# Fitting a Minibinder to Hydroxymyristoyl-ACP Dehydratase

The surface that this binder covers is made of an exposed strand bearing two arginines, a hydrophobic patch at the start of a helix, and the loops around them. It belongs to a hydroxymyristoyl-ACP dehydratase from Actinomycetes, possibly shown here as just one domain.

Target sequence: MRGLPELLTPFEWRFARVGPDTVRTSVDSNSAVFAGHFPERPVVPGVCLIDLVRQAAAELGFPVPPGLDVARARFVDAVRPGDELETTVSAGPDGQLTGAVRRRGEPVCQIRFAAP

Starting minibinder, 64 residues: MERRWYRAEFQGWLVRLLARDDRDARRRVLFLFGFPLSMAPRVEVELDPNPPKEVGREMTRAPR

The binder lays its fourth strand along the target's strand and rests its first helix on the patch. Every structure and outcome here is computed by a model that predicts and scores the interface, with no experiment to confirm it. Each step edits the running best, initially the starting design, and is ranked against it.

## The end of the first helix

Problem: Binder F31, in the first helix, rests against target F38. What does F31W do?

Solution: Computed binding stays about level, and the edit is not kept. W31 still meets F38 and adds a backbone hydrogen bond with target H37, but the larger ring apparently offers no net advantage.

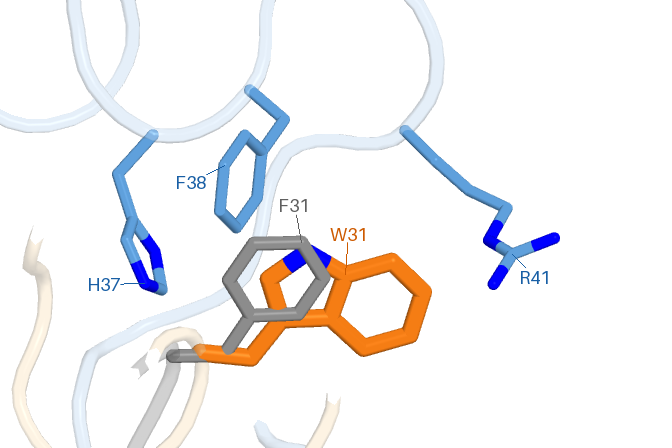
F31W near target H37, F38 and R41, with the old side chain gray, the new one orange and target residues blue. These views use one predicted model apiece and draw its polar contacts as dashes; the discussion ignores those that don't recur across predictions.

## The fourth strand and its approach loop

Problem: Binder R61, in the fourth strand, forms a salt bridge with target D69. How does R61N compare?

Solution: It is inferior by the score, so R61 stays. The variant cannot be placed reliably, but a short, neutral asparagine presumably cannot replace the charge pair.

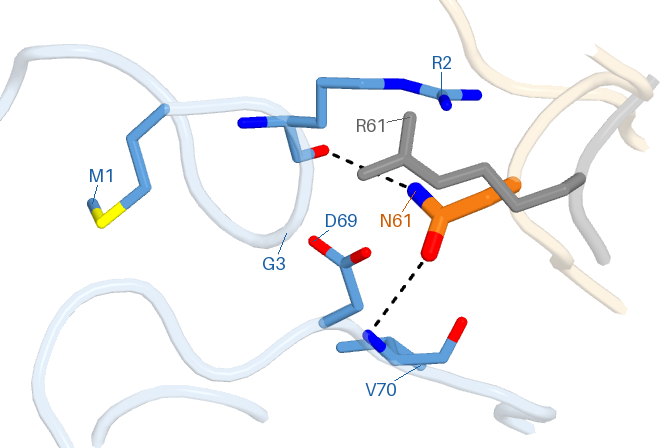
R61N with target R2, G3, D69 and V70.

Problem: Next door, binder T60 lies against target R72. What follows from T60D?

Solution: Computed binding goes down, and T60 remains. Aspartate might seem a natural partner for arginine, yet no trustworthy pose emerges. One possible reason is that aspartate suits a strand much less than threonine does.

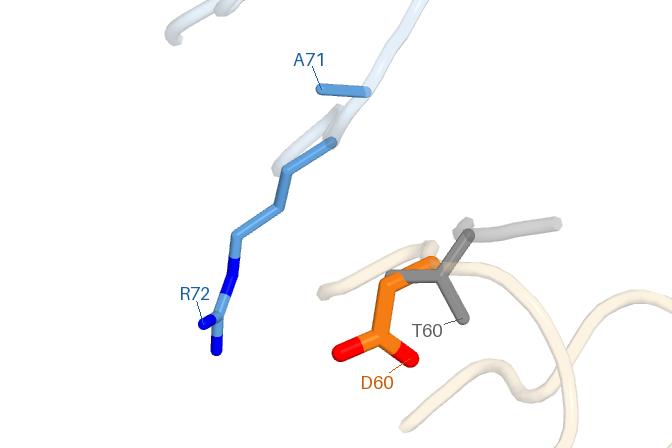
T60D beside target A71 and R72.

Problem: On the same strand, binder E58 leans on target R72 and forms a salt bridge with it, while binder R61 pairs with target D69. What if E58K and R61E reverse both charges?

Solution: The variant is less likely to bind, by the model, and is dropped. Its placement is uncertain. Both edits would bring like charges together, though their separate costs are unknown.

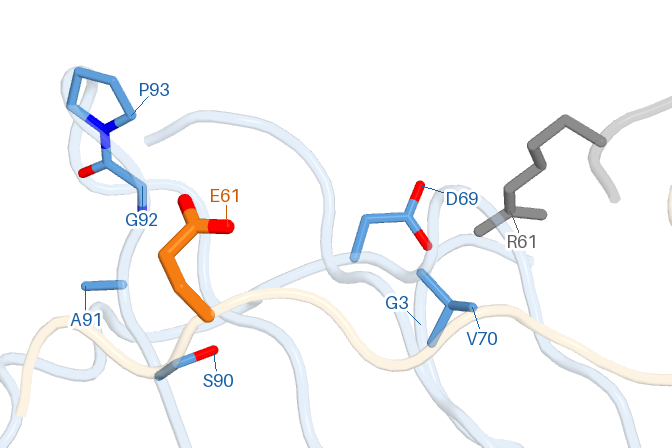
R61E, laid onto the earlier design's pose, near target G3, D69 and V70.

Problem: In the loop before this strand, binder E54 lies along target R74 in a salt bridge. Where does E54P rank?

Solution: It is inferior to the running best by the score. No dependable pose shows why, but proline removes the negative charge and restricts the backbone, and either could matter.

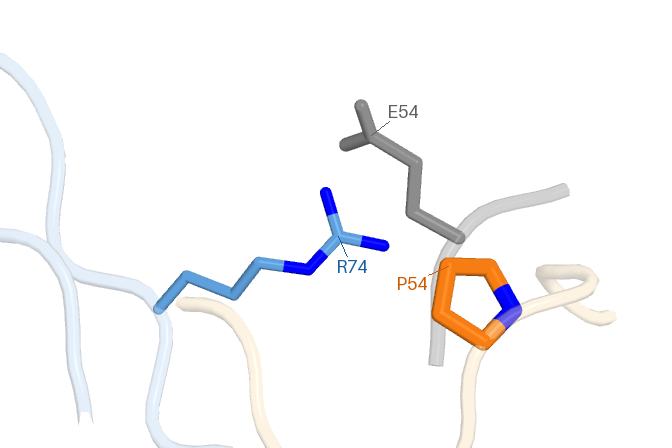
E54P next to target R74.

Problem: And if E54N gives that same partner of target R74 an amide side chain?

Solution: Again computed binding goes down, and E54 stays. This pose is also unresolved. Since two very different neutral residues both fall short, the lost charge is the likeliest common cause.

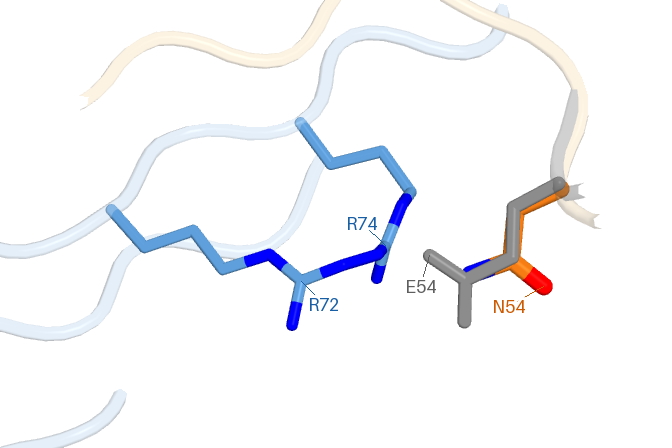
E54N with target R72 and R74.

Problem: Binder R57, in the fourth strand, shares a backbone-to-backbone hydrogen bond with target F75. What comes of R57F?

Solution: By the model, binding becomes less likely, and the edit is discarded. With no reliable pose, contacts cannot explain this. The original bond uses only backbone atoms, so the bulky ring may hinder the strands' approach.

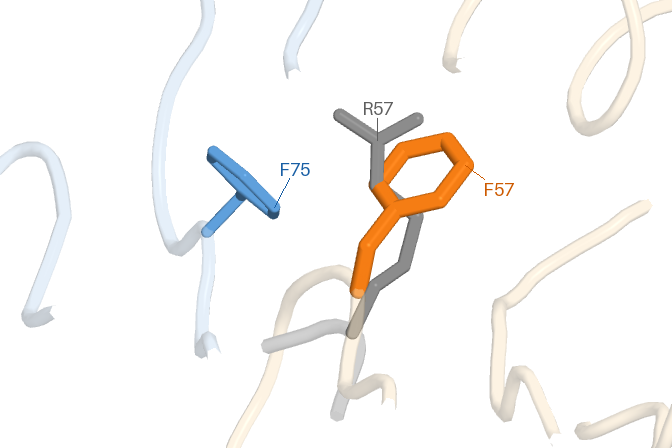
R57F alongside target F75.

Problem: Two binder loop residues sit at the fringe, Q11 grazing target P5 and V55 grazing target R74 and V76. What do Q11N and V55N do together?

Solution: The score hardly separates the variant from the running best, and neither edit is kept. N11 brushes target G3, N55 makes a backbone hydrogen bond with R74, and binder E58 gains a salt bridge to R74. Exposed polar contacts may do little more than replace bonds to water.

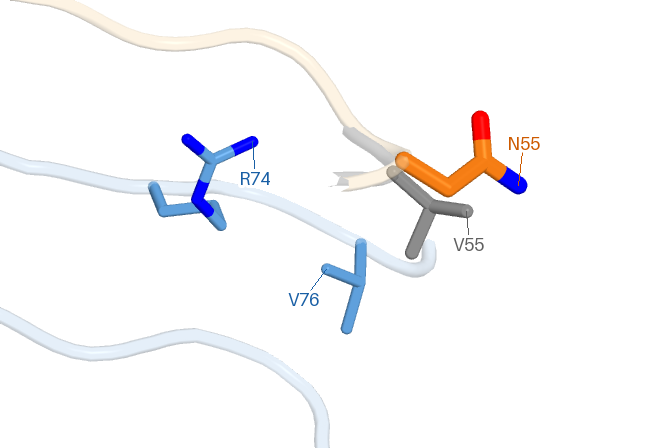
V55N near target R74 and V76.

Problem: Return to binder R57 and its backbone bond with target F75. How does R57T fare?

Solution: Computed binding goes up sharply, and this becomes the running best. T57 keeps the bond, and binder M59 gains contact with target V70. Compact, beta-branched threonine favors strand geometry, so it plausibly steadies the pairing better than either arginine or phenylalanine.

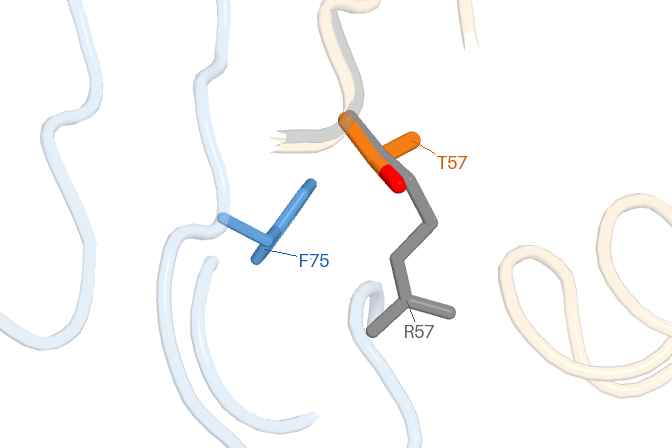
R57T alongside target F75.

## The first helix and the interface loops

Problem: Binder F31 now lies against target F38, V43, V44 and P45, while binder V55 still skims target R74 and V76. What is the effect of F31T with V55P?

Solution: The pair is superior by the score, and both edits join the running best. T31 retains only F38, and P55 remains peripheral. Binder W13 gains target P5, and binder M59 trades target V70 for F75. A stiffer loop or a smaller helix residue may let the binder settle differently, but neither edit can be credited alone.

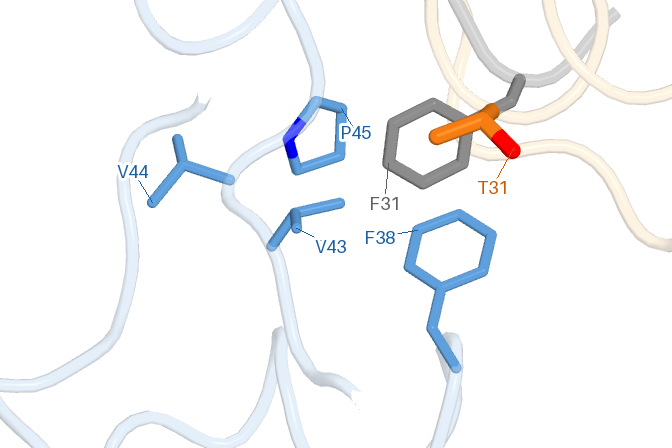
F31T with target F38, V43, V44 and P45.

Problem: Binder L32, in the helix, bonds through its backbone to those of target G46 and V47, and nestles against G46 and F75. What happens with L32Y?

Solution: The design is far less likely to bind, by the model, so L32 stays. Y32 keeps the backbone bonds and F75 but no longer nestles against G46. Binder R61 gains packing against target D69, while binder W13 and M59 lose target P5 and I50, respectively. Tyrosine seems too large for this spot, shifting the surrounding interface.

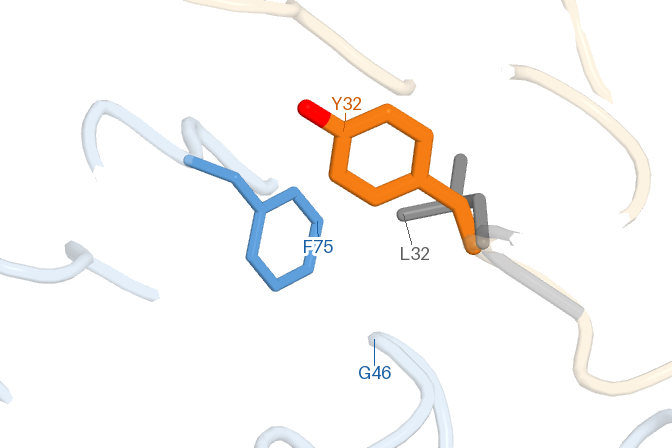
L32Y near target G46 and F75.

Problem: Just past the helix, binder F35 now makes only glancing contact with target H37. What does F35Y change?

Solution: Computed binding goes up, and the edit is carried forward. Y35 hydrogen-bonds to target E6 and rests on target L8. A ring tipped with a hydroxyl probably suits this loop, where acidic and hydrophobic side chains sit close together.

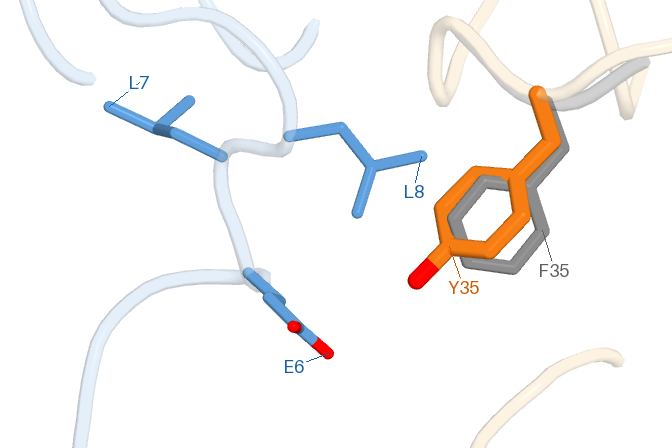
F35Y beside target E6, L7 and L8.

Problem: Binder L32 holds its backbone bonds to target G46 and V47 and touches target F75, while binder G34, in the next loop, brushes target L8 and P45. How do L32R and G34E fare together?

Solution: They are far inferior by the score, and neither is kept. R32 touches F75 but loses the backbone bonds, and E34 meets P45. Binder W13, F33 and Y35 lose their packing with target P5, V47 and L8, respectively. Added charge and bulk probably disrupt this hydrophobic area, though either edit could be responsible.

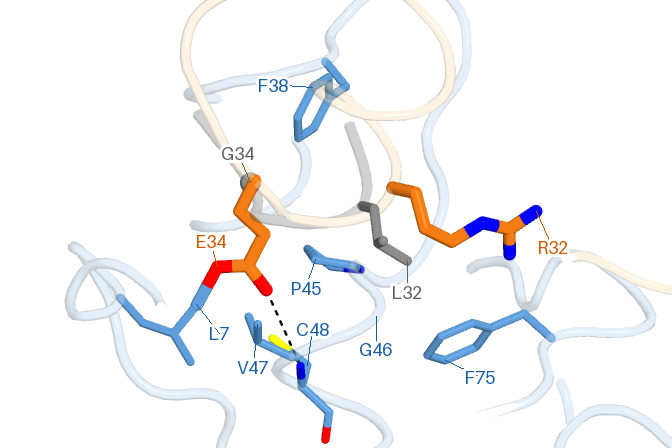
L32R and G34E among target P45, G46, V47 and F75.

Problem: Binder L32 has those same partners, and binder E54 now forms salt bridges with target R72 and R74 while lying along R74. What about L32Y with E54W?

Solution: Computed binding goes down steeply, leaving the running best unchanged. Y32 keeps the backbone bonds and target F75, while W54 touches R74 without any salt bridge. Binder E58 gains contact with R74 but loses its bridge to R72, and binder M59 leaves target P5 and I50. Because L32Y is already very costly alone, the share due to E54W is unclear.

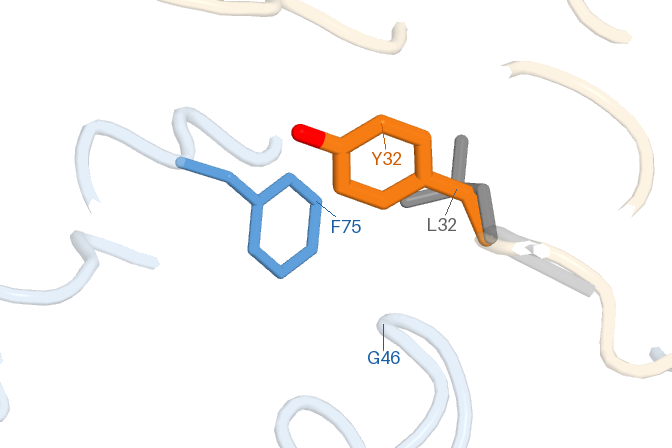
L32Y, from the paired edit, with target G46 and F75.

Problem: Binder F33, at the helix end, sits against target P5 and V47. What does the hydroxyl of F33Y bring?

Solution: By the model, this variant is much less likely to bind, and F33 remains. Y33 has the same partners, and binder M59 loses P5, which hardly explains so large a drop. The hydroxyl may be buried in nonpolar surroundings without a hydrogen-bond partner.

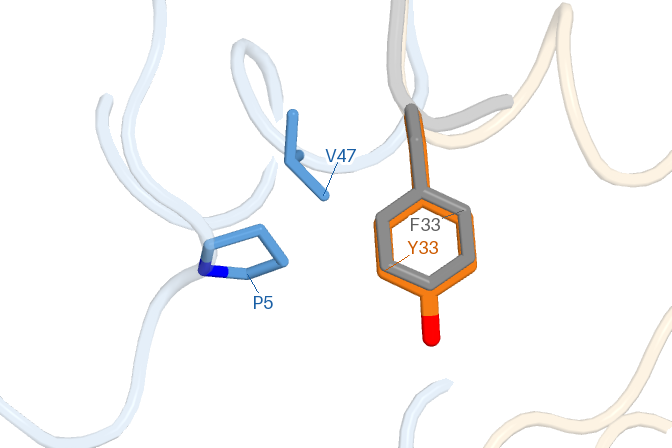
F33Y against target P5 and V47.

Problem: Binder F33 covers target P5 and V47, while binder R61 pairs with target D69 and now hydrogen-bonds to the backbone of target R2 and G3. Where does F33L with R61Q rank?

Solution: By the score it is greatly inferior, and both edits are set aside. L33 only grazes V47, and Q61 scarcely reaches target G3, D69 and V70. Binder W13 gains G3, but binder Y35 and M59 lose target L8 and P5, respectively. Reduced hydrophobic cover and the missing charge probably both contribute, although this step cannot separate them.

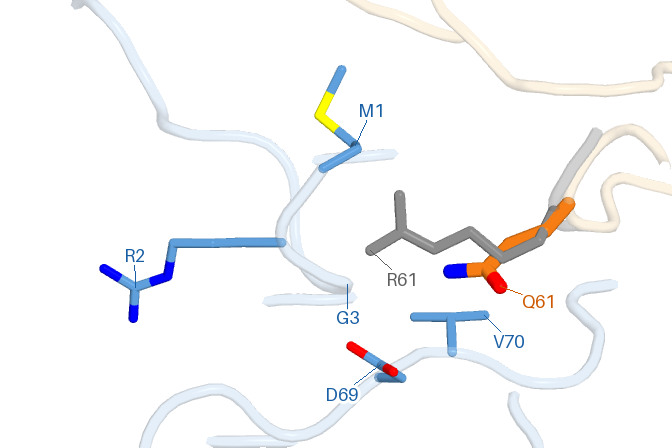
R61Q with target R2, G3, D69 and V70.

Problem: Binder Y35 hydrogen-bonds to target E6 and lies on target L8. What results from Y35P?

Solution: Computed binding goes down a long way, so Y35 stays. P35 merely brushes target H37, binder W13 loses target P5, and binder M59 loses target P5 and I50. Proline lacks both the aromatic ring and the hydroxyl, and may also bend the loop.

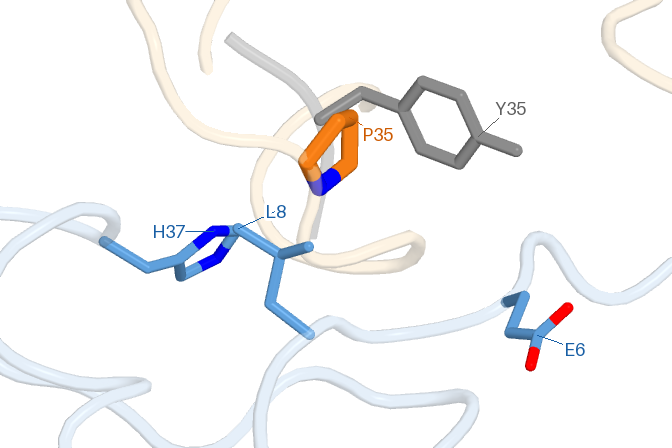
Y35P near target E6, L8 and H37.

## The whole interface

The overall best carries F31T, F35Y, V55P and R57T. It is far superior to the start by the score, and its interface is predicted with confidence.

Final sequence: MERRWYRAEFQGWLVRLLARDDRDARRRVLTLFGYPLSMAPRVEVELDPNPPKEPGTEMTRAPR

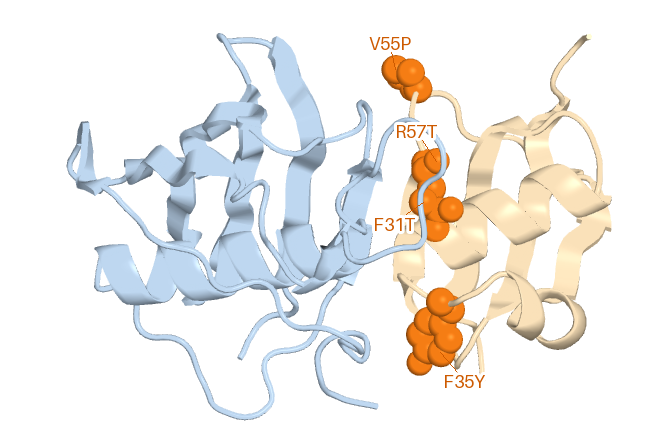
The final complex, with the target pale blue, the binder pale orange and side chains that differ from the start as orange spheres.

The predictions favor a binder that pairs with the target's strand, through backbone bonds from binder T57 and M59 to target F75 and A73. Threonine suits binder positions 57 and 60, where phenylalanine and aspartate, respectively, rank lower. Charges are best kept complementary, with binder E54 and E58 facing the target's arginines and binder R61 facing target D69. Every variant that neutralizes or reverses any of these has lower computed binding.

Over the hydrophobic surface of target P5, V47, I50, V70 and F75, the favored design places binder W13, L32, F33 and M59, with the backbone of L32 bonded to target G46 and V47. Binder positions 31 and 55 appear more tolerant, and threonine and proline there are favored as a pair. The predictions argue against tyrosine at 32 or 33, charges added together at 32 and 34, and proline at 35. They favor tyrosine at 35, where the ring can rest on target L8 and the hydroxyl finds a partner in target E6.